# Substitutions in a minibinder against a bacterial DUF302 domain-containing protein

The target was a bacterial DUF302 domain-containing protein.

Target sequence: MDLKYEVKTDKPFMTAVEDLKKTLSNNSFGVLWELDFKDKLAEKGLDFQGHFKVLEVCNPKQAKEVLEIQVEVGYFLPCKVVVYEKENSVYMGMLRPTSLIGMLKEEKLLSIAEQVEEVIKKALDEAI

Starting binder sequence: SEEKEIIAFLTVIDFLRPVLDNDDADDEKSIELLKKFVEILENNPDPFEAAKEFYKELIKALQ

Backbone model:
Amino acid sequence: MDLKYEVKTDKPFMTAVEDLKKTLSNNSFGVLWELDFKDKLAEKGLDFQGHFKVLEVCNPKQAKEVLEIQVEVGYFLPCKVVVYEKENSVYMGMLRPTSLIGMLKEEKLLSIAEQVEEVIKKALDEAI
Amino acid sequence: SEEKEIIAFLTVIDFLRPVLDNDDADDEKSIELLKKFVEILENNPDPFEAAKEFYKELIKALQ
């Protein structure tokens, strides 16, 4: 099974990030934390010329629901979405919630993970 | 296995978050590890492949 769902866009890197945050928000997923590797590495005195950004995204209602079923899910939350540049193309993707939850072998959680995965997949597709 | 790859990715993110967000952390080992991560990303920016490779460096650093 593929660990990720990933799409490609012709948009410039920062446009792709901005549009993805908007499509995530439109689908009820807020960005709790973001890391721009170039900016943060530069703050530490390290030069990175690439473009690589991690977004941690959350739908609070769904997060509450899964934590109430099994609190150990907290080790996998929030969902991770990555935007990066490779060979002059921009890619956007996520670590699949269903892959994470498959490790716990709890059927109730898998159904919720499938719903989350579909919504984030829609947000990724809309940001192309 | 798929489980090992997931654990590697999550472990790398959990390592990177405090190291990169903490302005007061001038840990020499943390900076050395960040340099290795930069090298890995420059060779392969795919986040899941880079995380798998960097996880090997994190495990070595703990030994």
């Amino acid at each position: 099974m593929d660990l990720k769902y990933e799409v490609k866009t012709d948009k410039p890197f920062m446009t792709a990030v901005e549009d993805l945050k908007k499509t995530l928000s439109n689908n009820s997923f807020g960005v709790l934390w973001e890391l721009d590797f170039k900016d943060k590495l530069a703050e530490k005195g390290l030069d990175f010329q690439g473009h690589f950004k991690v977004l941690e995204v959350c739908n609070p209602k769904q997060a509450k629901e899964v934590l109430e079923i099994q609190v150990e899910v907290g080790y996998f939350l929030p969902c991770k979405v990555v935007v990066y540049e490779k060979e002059n193309s921009v890619y956007m993707g996520m670590l699949r919630p269903t892959s994470l939850i498959g490790m716990l072998k709890e059927e109730k959680l898998l159904s919720i993970a499938e719903q989350v995965e579909e919504v984030i997949k829609k947000a990724l597709d809309e940001a192309i | 296995s798929e489980e090992k790859e997931i654990i590697a990715f999550l472990t790398v993110i959990d390592f990177l978050r405090p190291v990169l967000d903490n302005d007061d952390a001038d840990d020499e080992k943390s900076i050395e590890l960040l340099k290795k991560f930069v090298e890995i990303l420059e060779n392969n920016p795919d986040p899941f492949e880079a995380a798998k490779e960097f996880y090997k460096e994190l495990i070595k650093a703990l030994q």

All structures and binding effects described here were computed rather than measured.

## E to D at position 2, E to R at position 3, L to Q at position 34

This mutant was a poorer predicted binder than the starting design and could not be placed reliably on the target. In the binder's first helix, E2 had touched target L3 and hydrogen-bonded to target S99, while E3 lay against target M103. In its second helix, L34 had met target L41 and L46. A polar glutamine may have suited those leucines badly, but the three effects could not be separated.

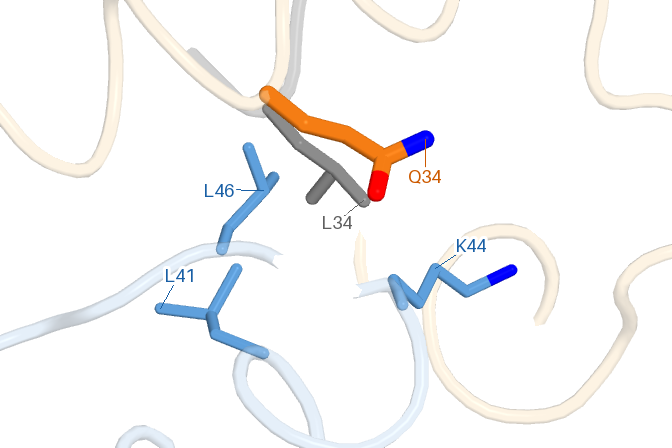
L to Q at binder position 34, with the old side chain gray, the new one orange, and target L41, K44 and L46 blue. The close-ups each come from a single predicted structure, whose polar contacts are dashed; the description keeps to bonds found in a majority of the models.

## A to D at position 25

Predicted binding was essentially unchanged, and the starting design was retained. Neither side chain at this binder loop position made a lasting contact with the target.

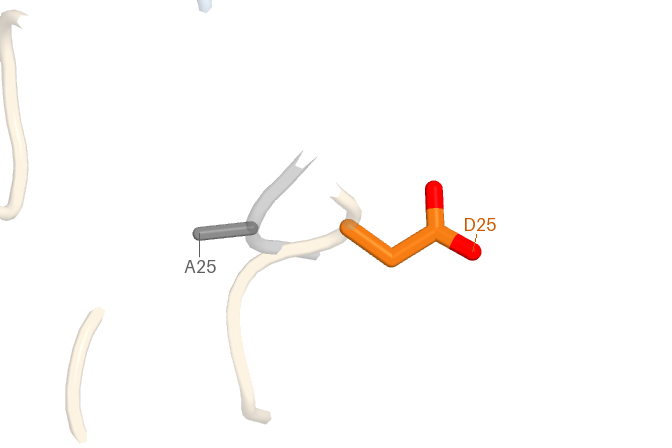
A to D at binder position 25, with no target residue near enough to draw.

## L to M at position 16, L to R at position 20

The modelled interaction got weaker, and the pair was dropped. Along the first helix, binder L16 had rested on target F37, and binder L20 on target L35 and K40. Arginine may have brought an unfavorable charge near that lysine, although the mutant's position was too uncertain to tell.

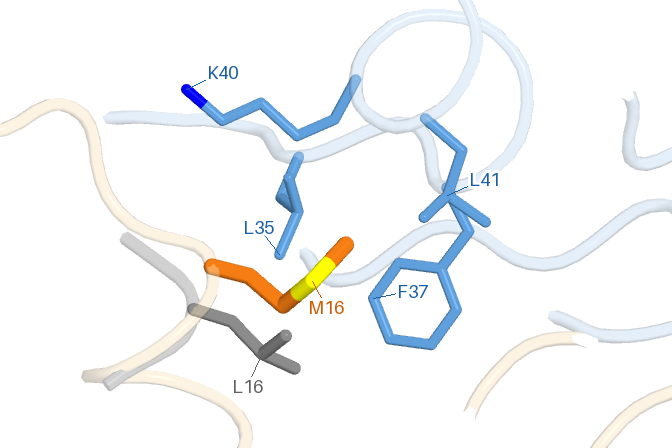
L to M at binder position 16, with target L35, F37, K40 and L41.

## L to D at position 10, L to Y at position 34

This mutant was inferior by the computed score and was discarded. Binder L10, in the first helix, had contacted target F76 and L100, where a buried carboxylate would probably be costly. Tyrosine at position 34 may also have crowded target L41 and L46. No dependable model of the complex emerged to check either idea.

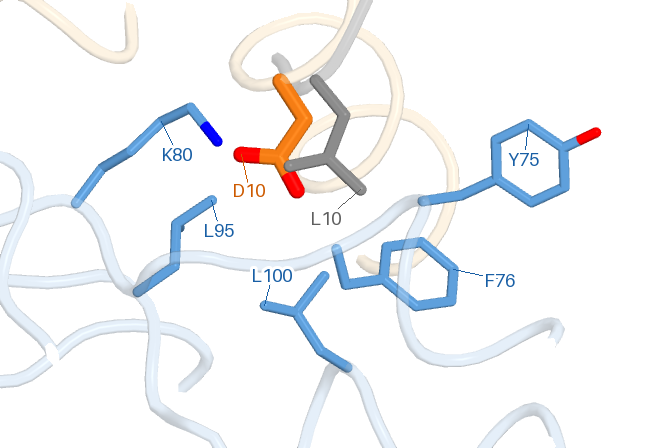
L to D at binder position 10, with target Y75, F76, K80, L95 and L100.

## I to T at position 31, K to Y at position 35, P to R at position 47

These substitutions were predicted to diminish binding greatly, and none was kept. In the binder's second helix, I31 had grazed target K44 and L46, and K35 had leaned on that same leucine. Binder P47, at the start of the third helix, had nestled among target F52, V82 and Y84. A long, charged arginine in that nonpolar cluster was a plausible cause, though the mutant could not be positioned with confidence.

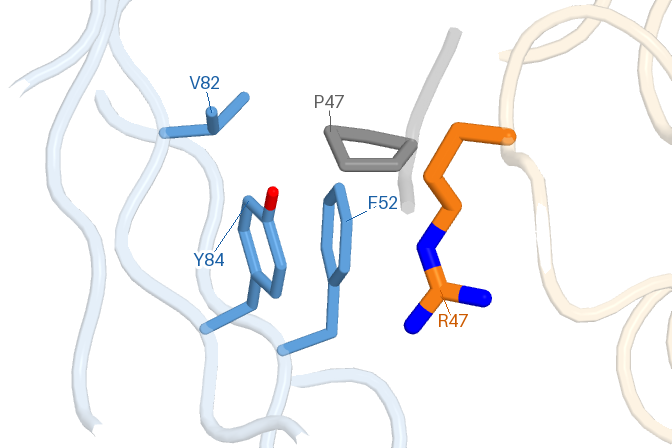
P to R at binder position 47, with target F52, V82 and Y84.

## F to L at position 9, N to W at position 44

The result was a poorer predicted binder with an uncertain binding mode, so the starting design stood. Binder F9, in the first helix, had lain against target K80 and L95, whereas the binder's loop residue N44 only brushed target K86. Either losing the phenyl ring or adding a bulky indole could have been responsible.

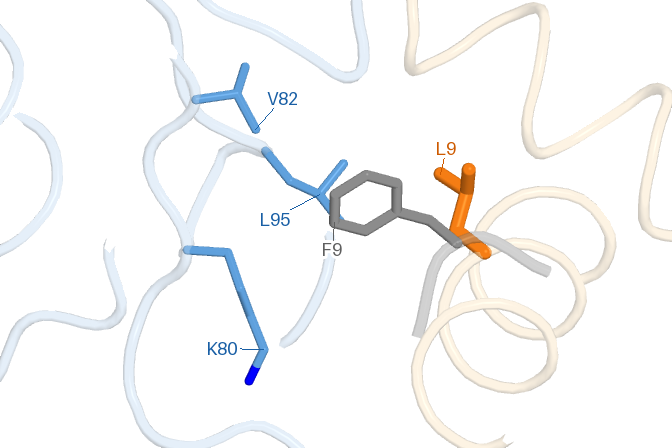
F to L at binder position 9, with target K80, V82 and L95.

## E to Y at position 5, L to I at position 16, R to H at position 17

The modelled interaction weakened, and these first-helix substitutions were set aside. Binder E5 and L16 had touched target L3 and F37, respectively. Binder R17 had rested on target W33 and formed a salt bridge with target E56. Histidine, shorter and mostly uncharged, would probably lose that bridge, but the new contacts could not be established.

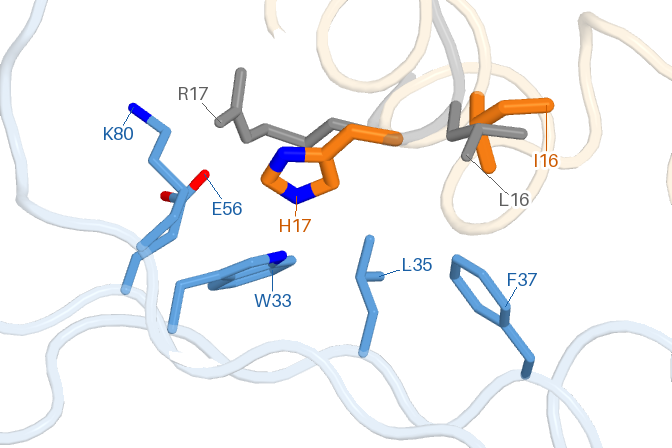
R to H at binder position 17 and L to I at position 16, with target W33, L35, F37, E56 and K80.

## L to I at position 34

This mutant scored about level with the starting design and was not adopted. Isoleucine only skimmed target L41 and L46, against which leucine had packed. Elsewhere, binder D46 gained contact with target Y84, while binder F9 and L41 lost target K80 and F52, respectively. Position 34 apparently tolerated a looser aliphatic fit.

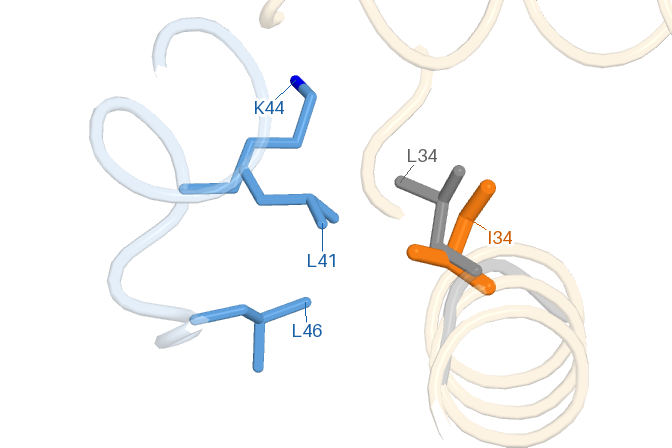
L to I at binder position 34, with target L41, K44 and L46.

## R to T at position 17, P to Y at position 47

The pair was inferior by the computed score and was rejected. With no reliable placement of the mutant, only the old contacts offered clues. Threonine could not replace the salt bridge to target E56, and tyrosine may have been too large for proline's place among target F52, V82 and Y84.

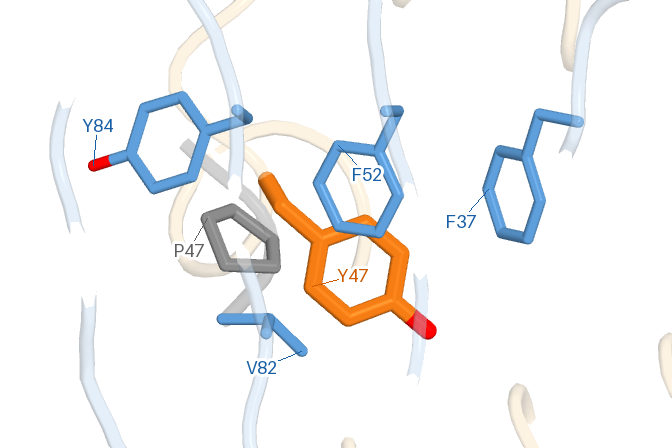
P to Y at binder position 47, with target F37, F52, V82 and Y84.

## K to Q at position 35, L to M at position 41

Predicted binding held steady, and neither second-helix substitution was kept. Binder Q35 met target L46 as lysine had, suggesting that this contact needed no charge. Binder M41 preserved leucine's contacts with target F48 and F52 but lost the one with target F37.

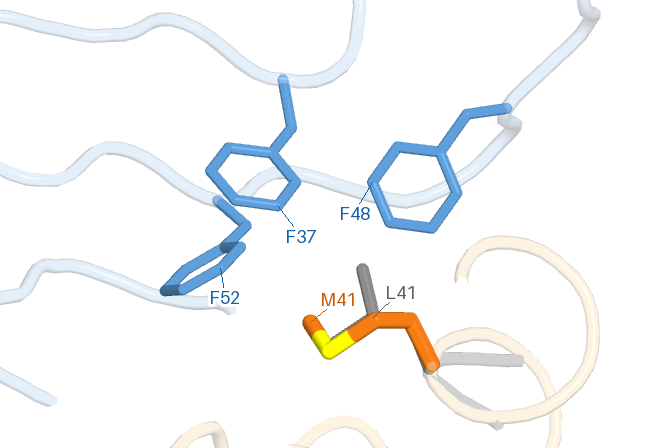
L to M at binder position 41, with target F37, F48 and F52.

## E to A at position 3

The modelled interaction was about as strong as before, so the starting design remained. Alanine scarcely reached target M103, which glutamate had lain against. Binder F37, D46 and F48 picked up contacts with target F52, Y84 and V82, respectively, without a clear net benefit.

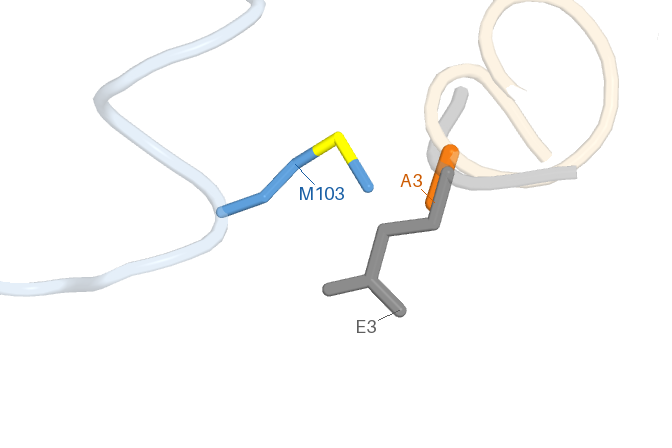
E to A at binder position 3, with target M103.

## V to I at position 38

This substitution was predicted to boost binding, and the mutant became the best design so far. In the second helix, valine had contacted target L41 and F48, whereas isoleucine contacted target L41 and L46. Its extra carbon probably filled the space beside the two leucines more fully while keeping the side chain nonpolar and branched.

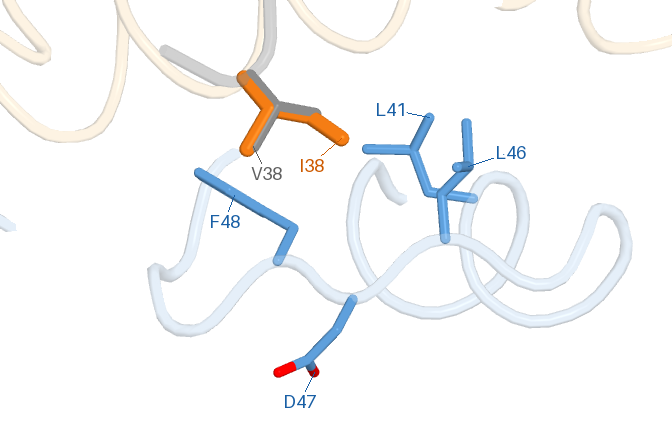
V to I at binder position 38, with target L41, L46, D47 and F48.

## E to I at position 2, D to F at position 21

The mutant was a far better predicted binder than the best design so far, and both substitutions were carried forward with I38. Binder I2 touched target L3, as glutamate had. At the end of the first helix, binder D21 had contacted and hydrogen-bonded to target W33 and formed a salt bridge with target K40. Phenylalanine gave up those polar bonds and lay against target W33, L35 and K40.

Binder L16 and I38 also gained contacts with target L35 and F37, respectively, amid other shifts. Covering this largely nonpolar patch may have been worth more than the salt bridge, although neither substitution was tested alone.

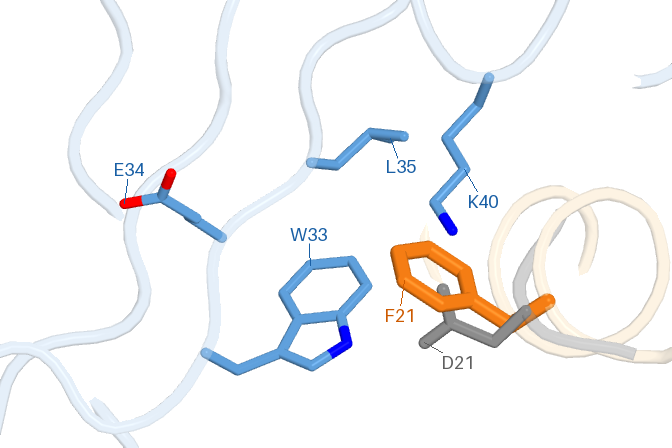
D to F at binder position 21, with target W33, E34, L35 and K40.

## A to D at position 25, E to S at position 42

This pair was comparable by the score to the best design so far and was not retained. Loop position 25 still had no stable partner. In the second helix, serine kept only a trace of glutamate's contact with target F48, suggesting that this contact contributed little.

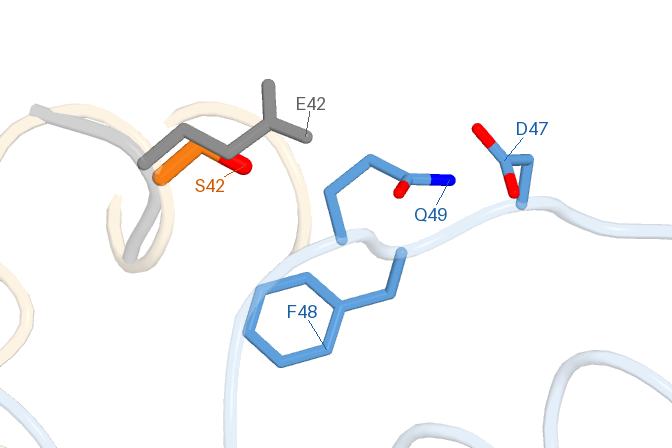
E to S at binder position 42, with target D47, F48 and Q49.

## F to M at position 9

The modelled interaction got much weaker, so binder F9 stayed. Its ring had contacted target K80, V82 and L95, of which methionine retained only L95. Binder L10 also lost target K80 and L95, and binder I13 exchanged target V54 for K80. The broad, rigid ring seemed to seat this stretch of helix, an inference consistent with the earlier mutant carrying leucine here.

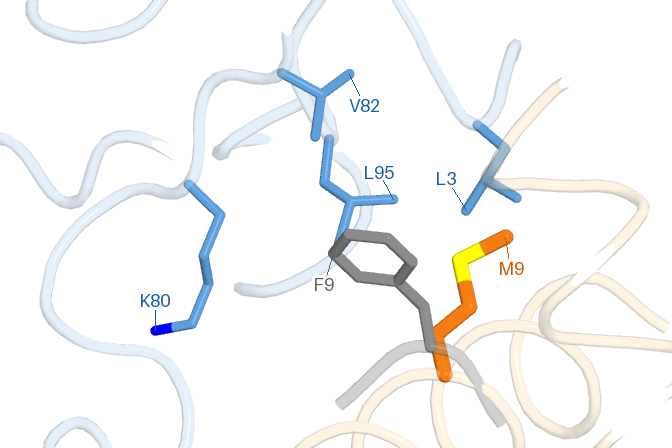
F to M at binder position 9, with target L3, K80, V82 and L95.

## R to K at position 17, D to P at position 23, K to P at position 56

This mutant was superior by the computed score, and all three substitutions entered the best design so far. Binder K17 kept arginine's contact with target W33 and its salt bridge with target E56. In the loop, binder P23 only grazed target K44, as aspartate had, and position 56 in the third helix had no steady target contact before or after.

Target K44 gained a hydrogen bond to the backbone of binder A25 and lost a salt bridge with binder D26, while binder L16 gained contact with target F37. Proline may have reshaped the loop, but the contacts did not reveal which substitution helped.

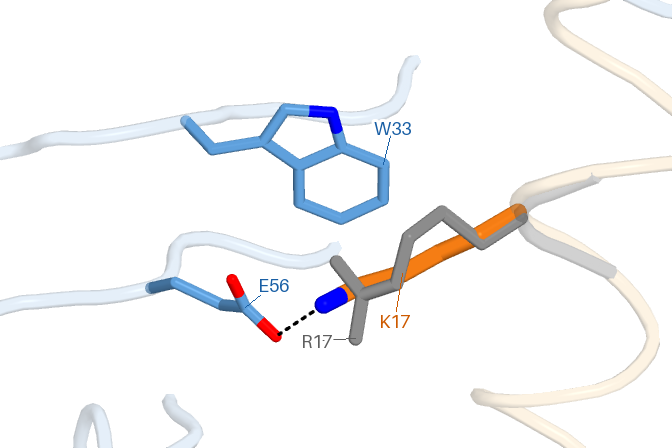
R to K at binder position 17, with target W33 and E56.

## A to D at position 25, E to P at position 28, E to K at position 39

Predicted binding hardly moved, and none of these was kept. Binder position 25 lost its backbone hydrogen bond to target K44, while binder D26 recovered its salt bridge to that lysine, perhaps in compensation. Second-helix positions 28 and 39 made no persistent target contact in either form.

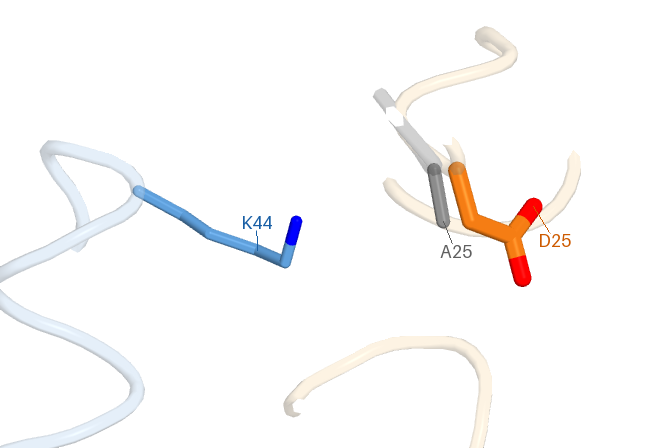
A to D at binder position 25, with target K44.

## E to S at position 42, L to N at position 62

The mutant was neither a better nor a poorer predicted binder, leaving the best design so far in place. Binder E42 had contacted target F48 and Q49 and hydrogen-bonded to the latter's backbone, whereas serine merely brushed target F48. Position 62, in the binder's third helix, stayed out of the interface.

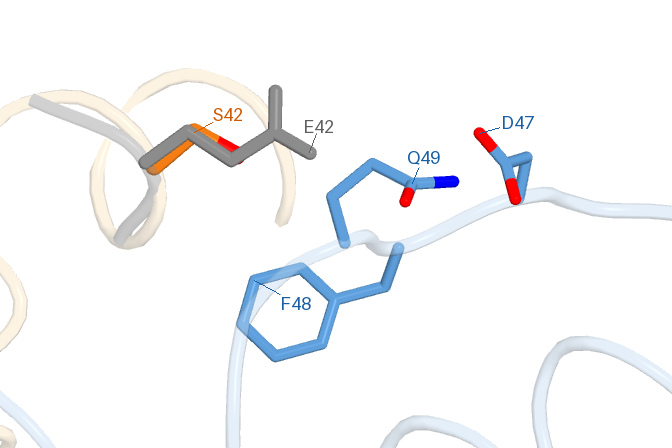
E to S at binder position 42, with target D47, F48 and Q49.

## E to P at position 28, E to S at position 42

The modelled interaction remained much the same, and the pair was not adopted. Binder position 28 again had no steady partner, and serine again gave up the contacts with target Q49 and most of that with target F48. As in the preceding mutant, binder F9 gained contact with target L95, which may have offset a small loss.

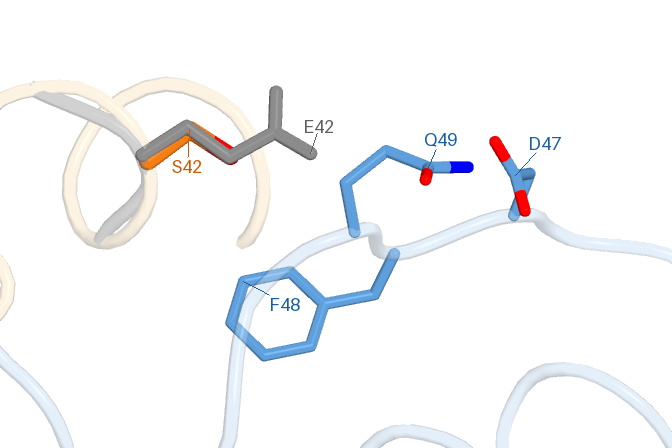
E to S at binder position 42, beside target D47, F48 and Q49.

## The final design and what the target favored

The best design overall was a far better predicted binder than the start, and its interface was modelled with confidence. It carried E to I at position 2, R to K at position 17, D to F at position 21, D to P at position 23, V to I at position 38 and K to P at position 56.

Final binder sequence: SIEKEIIAFLTVIDFLKPVLFNPDADDEKSIELLKKFIEILENNPDPFEAAKEFYPELIKALQ

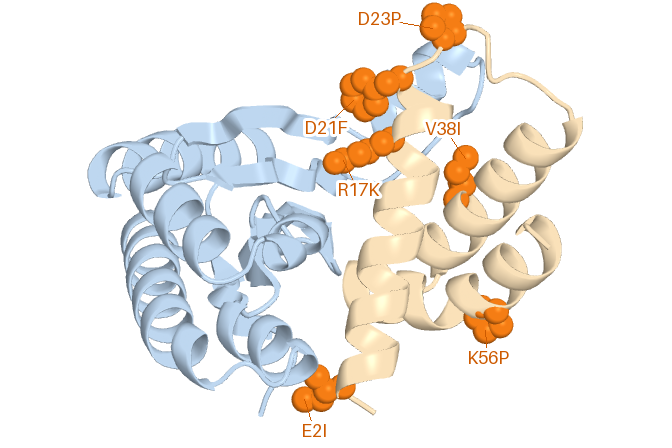
The final complex, with the target pale blue, the binder pale orange, and side chains that differ from the start as orange spheres.

The predictions favored a broad nonpolar face with a few polar anchors. On the binder's first helix, the clearest preference was for an aromatic ring at position 9, against target K80 and V82. Evidence from combined substitutions supported phenylalanine at 21 against target W33, L35 and K40, leucines at 10, 16 and 20, and a long, positively charged side chain at 17 to pair with target E56. The backbone of the following loop hydrogen-bonded to target K44.

On the second helix, the predictions favored isoleucine over valine at 38 and accepted leucine or isoleucine at 34, both facing target L41 and L46. Binder position 41 accepted leucine or methionine against target F48 and F52. On the third helix, compact P47 fitted among target F52, V82 and Y84, with binder F48 extending the nonpolar contact.

The predictions argued against removing the ring at position 9. Less certainly, because the substitutions came in groups, they also disfavored charge at 10 or 20, short uncharged residues at 17, and large residues at 47. Alanine at 3, glutamine at 35 and the substitutions tried at 25, 28, 39, 42 and 62 made little predicted difference.